# Side-chain replacements in a minibinder against an archaeal bis(5'-nucleosyl)-tetraphosphatase

Target, bis(5'-nucleosyl)-tetraphosphatase (asymmetrical): MAKERSCGAVVVRQDTDLQYLILQYGAGHWDLVKGHGERGESEEETVLRELEEETGITRAEFVPGFREEVHYFFQRRAHTVYKEVVYYLIETPEEEVTLSDEHIDYRWLPYGEAQQTITFANSRRVVEGAHEHLKAVRNPKNA

Starting binder: QNYTWASDQELSKRLYELVEKHGPDGEEKYNRIRKALNPDAPDDDPEPFSYEEMKKIYEGLKAEQ

Folding the sequences together gives this model.
């Protein structure tokens, strides 16, 4: 069975509230930035390259201690694909987004609206995990 | 919710392992069972398969071992 592996990120920006970057893909669904690794790339190198290629964001910092994998099946061109995605957590000061051809829209959203906008449960769960992680890192006494 | 998420992820991994365990025929068996369960499934759908669909496919593959 065809197997795909991607690396992606929950991307956040601090404004009045913490904002989550959610992209609209060409098929119409809203999801996190992700893409395939290239030969010789680490997971983190893939994340940073895909982030720049898909959004133009270059000022990015990994939040330590967050790495989440998801596994699922989906249909492409009448074939079933087994997909693995590893997600990291990134903070950026950049608000401006320049989309690639792969995406038709984007939003910076506070957590609640991000959860309402993300189309699929797997990615909503990842964002929930990132949100909980950020709360723990920023206030470890109350973690 | 946490039970559903954990069960979904574990089932996804176990189902892939079961397909591989069937050897060269595993994908064909998987696709046949899935098509029987959902004959009108679109050729392109980014939506992850549901827990219930995966469970039915898993049970069908187990029965063919």
């Amino acid at each position: 069975m065809a197997k795909e592996r991607s690396c992606g990120a929950v991307v956040v920006r601090q404004d009045t509230d913490l904002q989550y970057l959610i992209l609209q893909y060409g098929a119409g669904h809203w999801d996190l930035v992700k893409g395939h690794g290239e030969r010789g790339e680490s997971e983190e190198e893939t994340v940073l390259r895909e982030l720049e290629e898909e959004t133009g964001i270059t000022r990015a910092e990994f939040v330590p201690g967050f790495r989440e994998e998801v596994h699922y099946f989906f249909q492409r061109r009448a074939h079933t694909v087994y997909k693995e995605v590893v997600y990291y957590l990134i903070e950026t000061p950049e608000e401006e987004v320049t989309l690639s051809d792969e995406h038709i829209d984007y939003r910076w959203l506070p957590y609640g609206e991000a959860q309402q906008t993300i189309t699929f449960a797997n990615s909503r769960r990842v964002v929930e995990g990132a949100h909980e992680h950020l709360k723990a890192v920023r206030n470890p006494k109350n973690a | 919710q946490n039970y559903t998420w954990a069960s979904d992820q574990e089932l996804s991994k176990r189902l892939y392992e079961l397909v591989e365990k069937h050897g060269p025929d595993g994908e064909e068996k998987y696709n046949r069972i899935r098509k029987a369960l959902n004959p009108d499934a679109p050729d392109d759908d980014p939506e992850p398969f549901s827990y219930e669909e995966m469970k039915k496919i898993y049970e069908g593959l187990k029965a063919e071992q």

All structures, and the effect of every sequence change, were computed rather than measured.

## Mutant 1

The starting binder, the first template, received four replacements: lysine 13 to arginine, leucine 15 to threonine, glutamate 27 to alanine and aspartate 45 to alanine. The originals contacted target His71, Phe73, Met1 and Gln75, respectively. Predicted binding was far weaker. All four contacts persisted, but binder Asp44 lost its hydrogen bond to target Arg77. Threonine, smaller and more polar than leucine, may have covered Phe73 poorly.

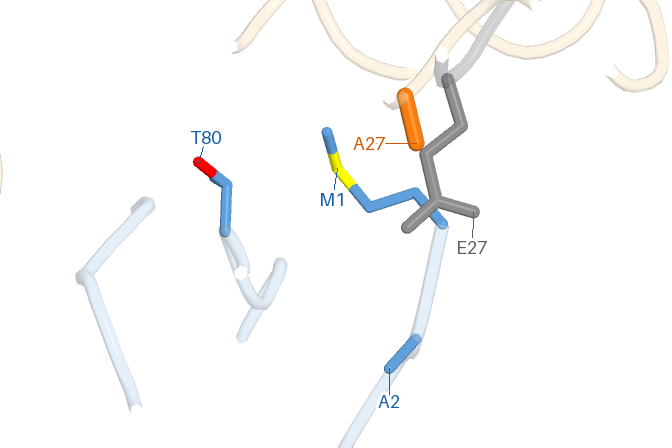
Glutamate 27 to alanine near target Met1, Ala2 and Thr80, with the old side chain gray, the new one orange and target residues blue. Dashes in these pictures mark polar contacts in a single prediction; a bond that most other predictions lack is treated as absent in the text.

## Mutant 2

The replacements were lysine 13 to isoleucine, glutamate 27 to tryptophan, aspartate 45 to tyrosine and proline 48 to leucine. The first three positions met target His71, Met1 and Gln75, while the loop proline lay against Tyr72 and Phe120. Computed binding fell sharply. No reliable pose emerged, leaving the cause uncertain, though removing proline may have loosened the loop.

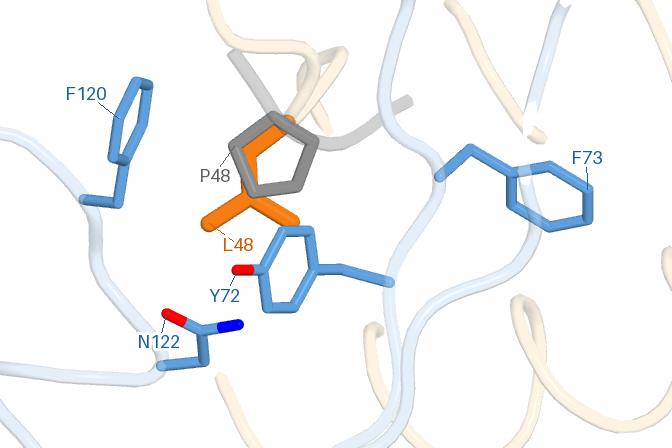
Proline 48 to leucine beside target Tyr72, Phe73, Phe120 and Asn122.

## Mutant 3

This mutant combined tryptophan 5 to phenylalanine, serine 12 to alanine, glutamate 20 to methionine and phenylalanine 49 to isoleucine. On the target, the tryptophan touched Val70, Asn122 and Arg125, the serine hydrogen-bonded to the His71 backbone, and the glutamate grazed Met1. The phenylalanine contacted Phe73, Phe74 and Thr80.

Predicted binding was stronger, and this became the template. Binder Phe5 and Met20 made no lasting target contact, Ala12 nestled against target His71 and Phe73, and Ile49 retained packing and a backbone hydrogen bond with Phe73. Binder Asp8 gained a salt bridge to target Arg125, although Arg34 and Asp44 lost hydrogen bonds. Alanine may have suited both helix 1 and the aromatic surface, but its contribution was not isolated.

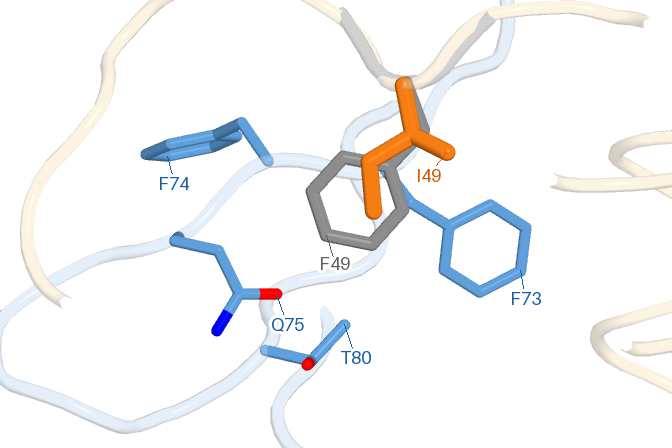
Phenylalanine 49 to isoleucine beside target Phe73, Phe74, Gln75 and Thr80.

## Mutant 4

Lysine 13 to arginine and glutamate 27 to lysine altered helical contacts with target His71 and Met1. Aspartate 43 to glutamate and glutamate 47 to proline altered loop contacts with target Arg77, Ala78 and Phe120. Computed binding dropped steeply. Binder Arg13 left His71, Glu43 kept its backbone bonds, and Pro46 lost target His29. A third proline, between Pro46 and Pro48, may have overconstrained the loop.

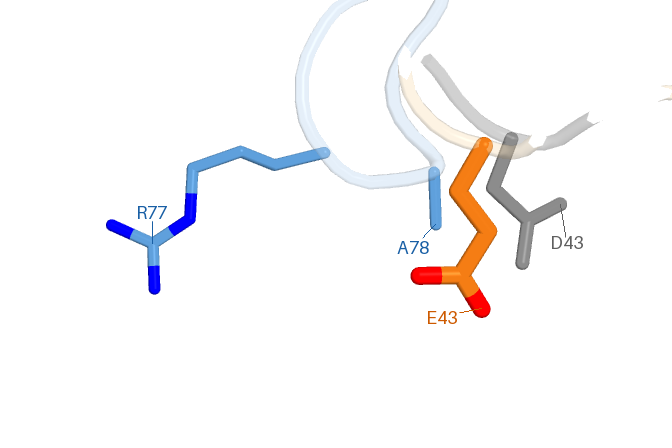
Aspartate 43 to glutamate beside target Arg77 and Ala78.

## Mutant 5

Helix 1 received alanine 12 to leucine and tyrosine 16 to glutamine, where it faced target His71, Phe73, Lys3 and Tyr82. Glutamate 27 to lysine and glutamate 47 to alanine changed the partners of target Met1 and Phe120. Predicted binding became much weaker. The pose shifted: binder Leu12 reached target Met1, Lys3, Phe73 and Tyr82, while Gln16 only brushed Met1. Binder Asp8 and Gln9 lost their former partners, suggesting that leucine had displaced the helix.

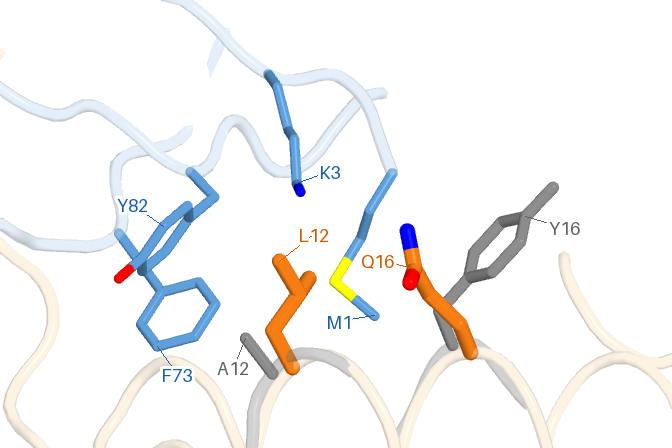
Alanine 12 to leucine and tyrosine 16 to glutamine near target Met1, Lys3, Phe73 and Tyr82, with the template overlaid on the mutant's pose.

## Mutant 6

The changes were leucine 15 to arginine, aspartate 43 to asparagine and proline 46 to glutamine. The leucine rested on target Phe73, the aspartate bonded through its backbone to Arg77 and Ala78, and the proline touched His29. Computed binding went far down. The complex could not be placed reliably, but a charge on a hydrophobic patch and a more flexible loop were both plausible liabilities.

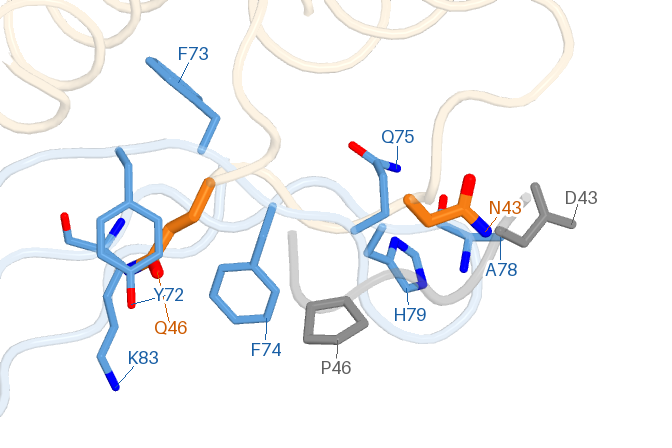
Proline 46 to glutamine and aspartate 43 to asparagine, overlaid on the template's pose near target Tyr72 to Gln75, Ala78 and His79.

## Mutant 7

This mutant carried aspartate 8 to glutamate, glutamine 9 to arginine, glutamate 27 to leucine and isoleucine 49 to valine. On the target, the aspartate paired with Arg125, the glutamine engaged Val70 and the His71 backbone, and the others touched Met1 and Phe73. Predicted binding was essentially unchanged, so the template stayed. Binder Glu8 preserved the salt bridge, Arg9 bonded to the target Glu69 backbone, Leu27 added target Thr80, and Val49 held Phe73. These were apparently even exchanges.

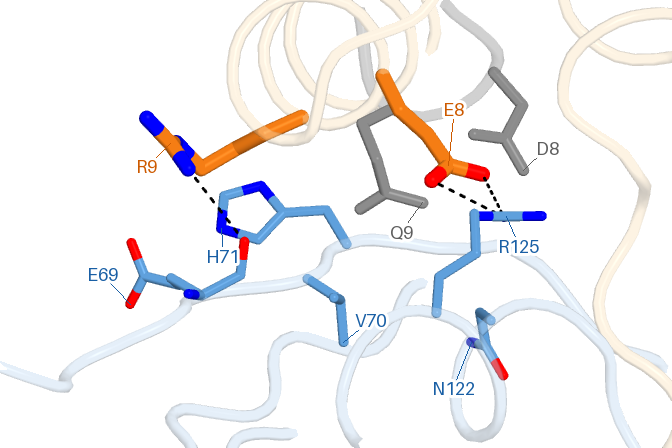
Glutamine 9 to arginine and aspartate 8 to glutamate beside target Glu69, Val70, His71, Asn122 and Arg125.

## Mutant 8

Helix 2 received tyrosine 30 to phenylalanine and arginine 34 to tyrosine, and the loop received glutamate 47 to alanine. The original tyrosine touched target Met1, Phe73 and Thr80, the arginine Gln75, and the glutamate Phe120.

Computed binding went up, and all three replacements were carried forward. Each position kept its partners, binder Tyr16 gained target Phe73, and binder Asp44 recovered its bond to the target Arg77 backbone. Removing a hydroxyl and two charges may have made these surfaces cheaper to bury, though no single replacement could be credited.

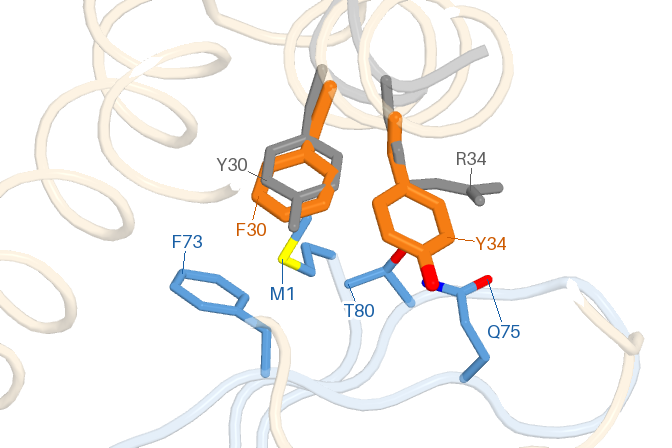
Tyrosine 30 to phenylalanine and arginine 34 to tyrosine beside target Met1, Phe73, Gln75 and Thr80.

## Mutant 9

Leucine 15 to tryptophan changed a contact with target Phe73. Asparagine 31 to threonine and aspartate 44 to tryptophan replaced residues hydrogen-bonded to target Thr80 and Arg77. Predicted binding weakened greatly. Binder Trp15 and Thr31 kept their partners, but Trp44 exchanged the hydrogen bond for packing against target Arg76. An acid may have suited this arginine-rich turn better, and tryptophan may have crowded Phe73.

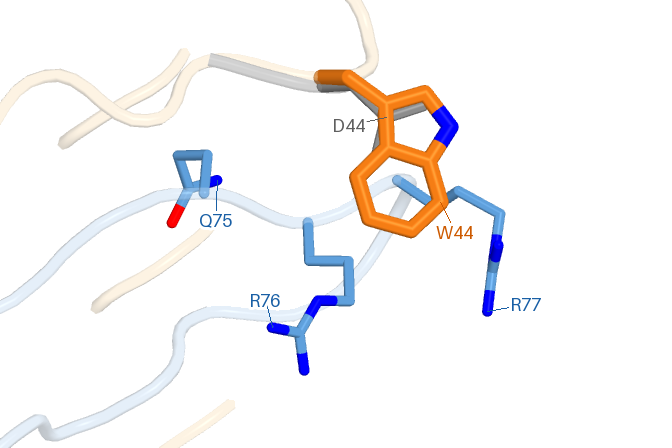
Aspartate 44 to tryptophan beside target Gln75, Arg76 and Arg77.

## Mutant 10

Aspartate 8 to tyrosine, lysine 13 to threonine and isoleucine 49 to methionine replaced the partners of target Arg125, His71 and Phe73. Computed binding held about level, and the template was retained. Binder Tyr8 traded the salt bridge for target Tyr72 and Asn122, Thr13 only skimmed His71 and Tyr82, and Met49 added Gln75. Neither original charge seemed essential.

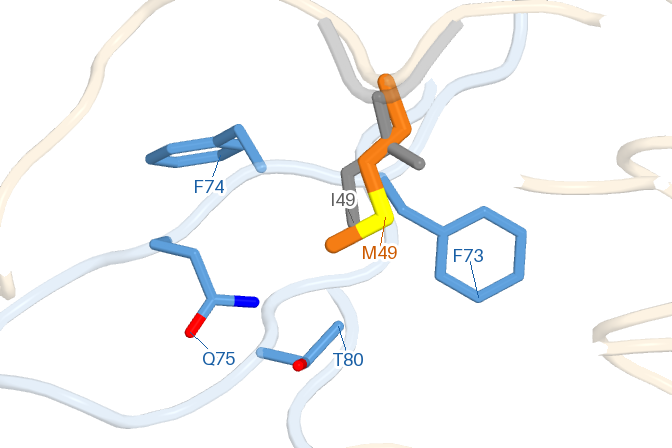
Isoleucine 49 to methionine beside target Phe73, Phe74, Gln75 and Thr80.

## Mutant 11

The replacements were glutamate 27 to glutamine, tyrosine 34 to phenylalanine, lysine 35 to leucine and aspartate 44 to methionine. The originals met target Met1, Gln75, Ala78 (marginally) and Arg77. A large fall in computed binding followed. Binder Gln27 gained a hydrogen bond to Met1 and Phe34 stayed on Gln75, but Leu35 and Met44 had no stable partner. Binder Asp43 also lost Arg77 and Ala78, suggesting that this end of the loop had peeled away.

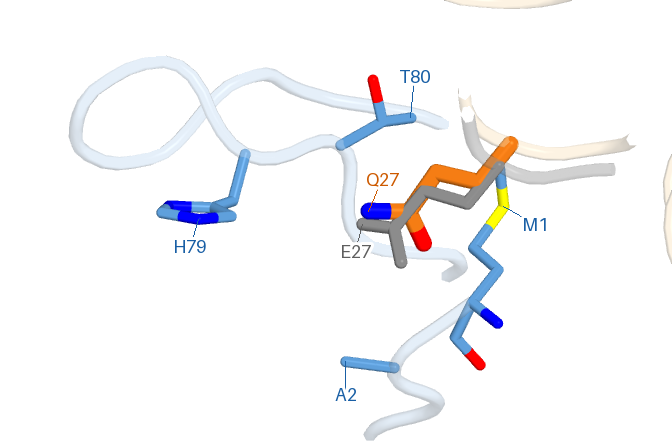
Glutamate 27 to glutamine beside target Met1, Ala2, His79 and Thr80.

## Mutant 12

Tyrosine 16 to arginine and tyrosine 34 to leucine removed rings facing target Lys3, Phe73, Tyr82 and Gln75. Aspartate 45 to asparagine and alanine 47 to leucine altered loop partners of Gln75 and Phe120. Predicted binding was weaker. Binder Arg16 bonded to the target Met1 backbone but lost Phe73, and may have been repelled by Lys3. The other three kept their contacts, although binder Pro46 lost Phe120, perhaps crowded out by Leu47.

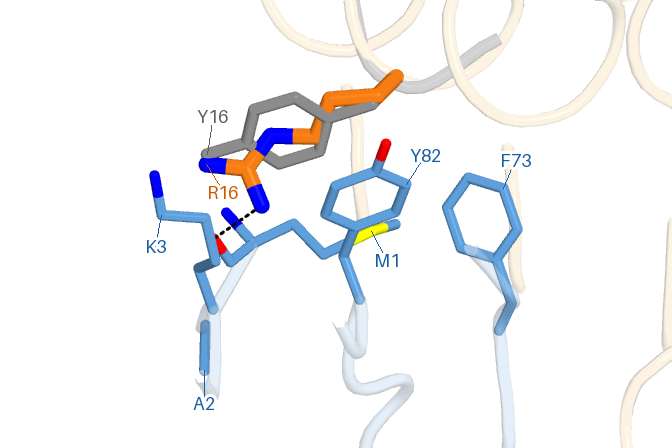
Tyrosine 16 to arginine beside target Met1, Ala2, Lys3, Phe73 and Tyr82.

## Mutant 13

Alanine 12 to phenylalanine and lysine 13 to glutamine changed neighbors of target His71. Tyrosine 16 to valine shortened the residue spanning target Lys3, Phe73 and Tyr82, while aspartate 45 to serine changed the backbone partner of Gln75. Computed binding declined heavily. Binder Phe12 reached four aromatic target residues, but Gln13 disengaged and Val16 retained only Phe73. As in mutant 5, binder Gln9 lost target Val70 and His71, again suggesting that bulk at position 12 wedged the helix away.

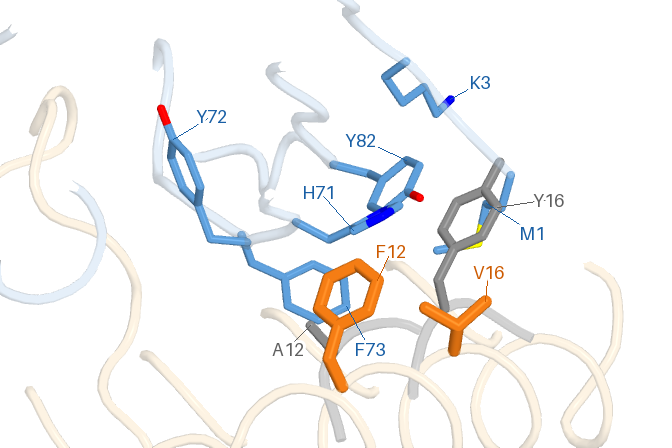
Alanine 12 to phenylalanine and tyrosine 16 to valine beside target Met1, Lys3, His71, Tyr72, Phe73 and Tyr82.

## Mutant 14

Three acids were replaced: aspartate 8 to glycine, aspartate 43 to asparagine and aspartate 45 to serine. The first paired with target Arg125, and the others bonded through their backbones to Arg77, Ala78 and Gln75. Predicted binding scarcely moved, leaving the template in place. The salt bridge and binder Asp44's hydrogen bond disappeared, but the backbone pairing survived, presumably because it did not require the carboxylates.

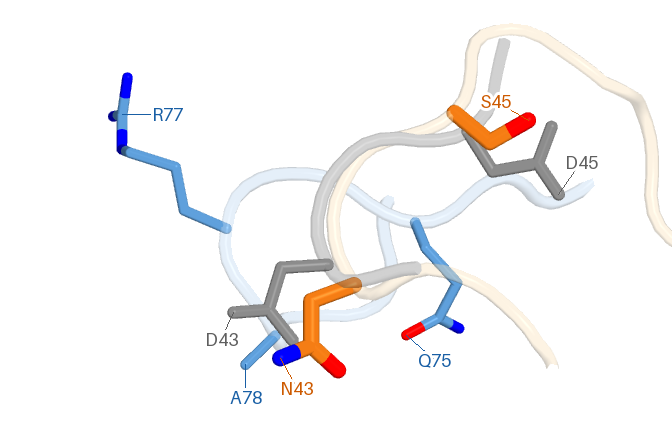
Aspartate 43 to asparagine and aspartate 45 to serine beside target Gln75, Arg77 and Ala78.

## Mutant 15

This mutant joined lysine 13 to leucine, aspartate 44 to glutamate, proline 48 to asparagine and isoleucine 49 to valine. The originals contacted target His71, Arg77, the Tyr72 and Phe120 pair, and Phe73, respectively. Predicted binding was markedly weaker. Binder Leu13 left His71, while Glu44 and Val49 kept their hydrogen bonds. Both Asn48 and Ala47 lost Phe120, suggesting that the rigid, nonpolar proline had seated the loop there.

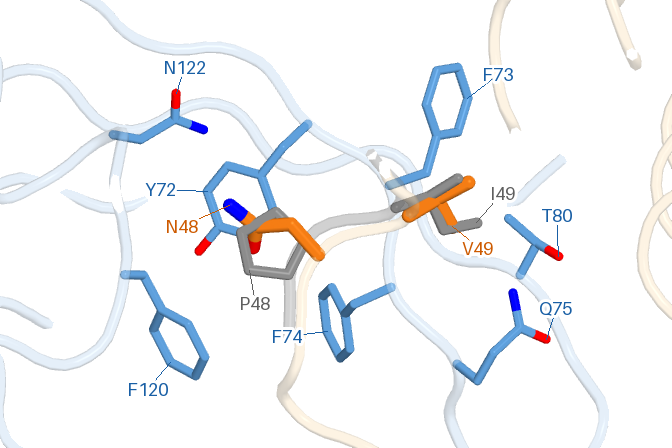
Proline 48 to asparagine and isoleucine 49 to valine near target Tyr72 to Gln75, Phe120 and Asn122.

## Mutant 16

Leucine 15 to glutamine, phenylalanine 30 to methionine and isoleucine 49 to glycine changed three residues surrounding target Phe73; the phenylalanine also touched Met1 and Thr80. Computed binding plunged. No dependable pose was obtained, but thinning the hydrophobic cover of Phe73 from three sides was a plausible cause.

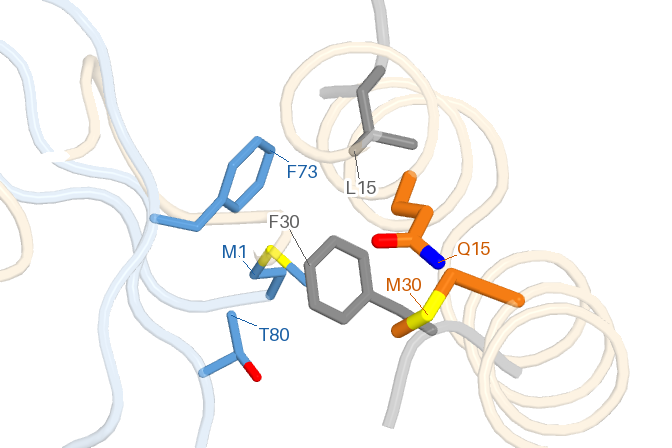
Phenylalanine 30 to methionine and leucine 15 to glutamine, overlaid on the template's pose beside target Met1, Phe73 and Thr80.

## Mutant 17

The changes were tyrosine 16 to methionine, asparagine 31 to glutamine, aspartate 43 to asparagine and isoleucine 49 to serine. On the target, the tyrosine touched Lys3, Phe73 and Tyr82, while the others hydrogen-bonded to Thr80, the Arg77–Ala78 turn and Phe73. Predicted binding remained similar, and the template was kept. Binder Met16 covered the same residues plus target Met1, and Gln31 and Asn43 preserved their bonds. Binder Ser49 added a hydrogen bond to the Phe73 backbone, possibly offsetting its lost packing.

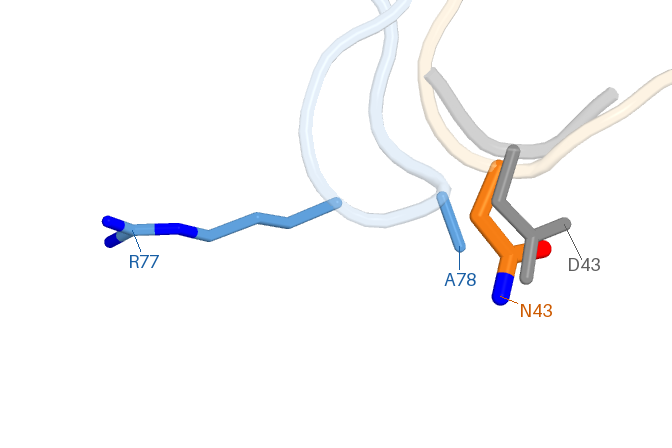
Aspartate 43 to asparagine beside target Arg77 and Ala78.

## Mutant 18

Aspartate 8 to glutamate, tyrosine 34 to histidine, aspartate 43 to tyrosine and alanine 47 to leucine altered contacts with target Arg125, Gln75, the Arg77–Ala78 turn and Phe120. Computed binding went down. Binder Glu8, His34 and Leu47 kept their partners, but Tyr43 lost Ala78 and Asp44 lost its bond to Arg77. The ring at position 43 may have fitted the turn poorly.

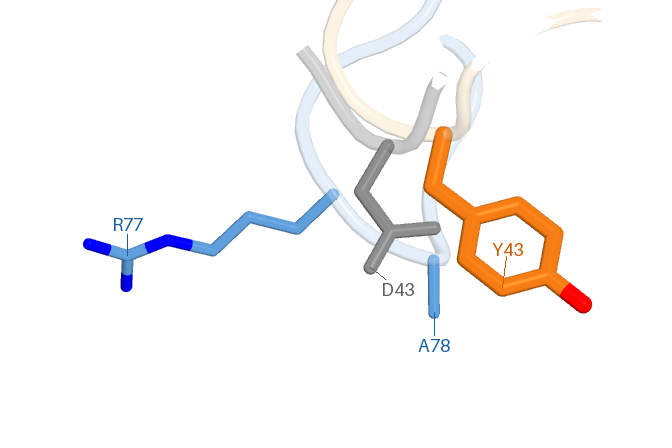
Aspartate 43 to tyrosine beside target Arg77 and Ala78.

## Final design and target preferences

Mutant 8 was the best design overall, with far stronger predicted binding than the starting binder and a confidently modelled interface. It combined Phe5, Ala12, Met20 and Ile49 from mutant 3 with Phe30, Tyr34 and Ala47.

Final binder: QNYTFASDQELAKRLYELVMKHGPDGEEKFNRIYKALNPDAPDDDPAPISYEEMKKIYEGLKAEQ

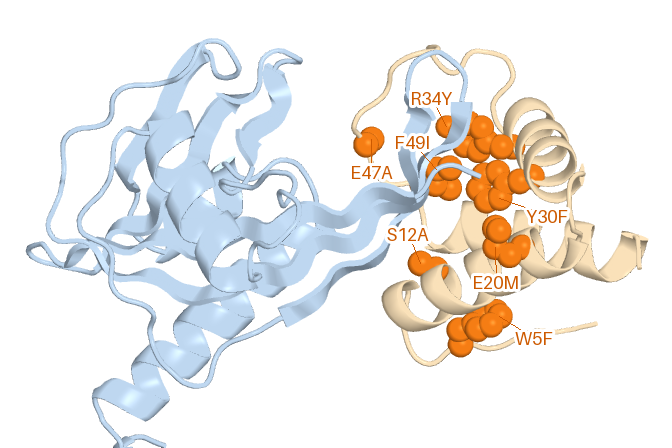
The final complex, with the target pale blue, the binder pale orange and side chains differing from the start as orange spheres.

Because replacements came in groups, individual preferences remained inferences. The predictions favored a hydrophobic cover over target Phe73, supplied by binder Leu15, Tyr16, Phe30, Ile49 and Met54. Every mutant replacing Leu15 had much weaker predicted binding. Position 16 suited a large uncharged residue, tyrosine or methionine, and position 12 a small one that let Gln9 reach target His71. On helix 2, the favored arrangement placed tyrosine against target Gln75 and an amide against Thr80.

In the binder loop, the predictions favored backbone pairing from positions 43, 45 and 49 to target Arg77, Ala78, Gln75 and Phe73. Small polar residues served at 43 and 45, and position 49 accepted isoleucine, valine, methionine or serine. The loop fared best with aspartate at 44 and with Pro46, Ala47 and Pro48 against target Phe120, whereas the salt bridge from binder Asp8 appeared dispensable. The predictions argued against bulk at binder positions 12, 43, 44 and 47, loss of either of those prolines, and charged or polar substitutes for Leu15.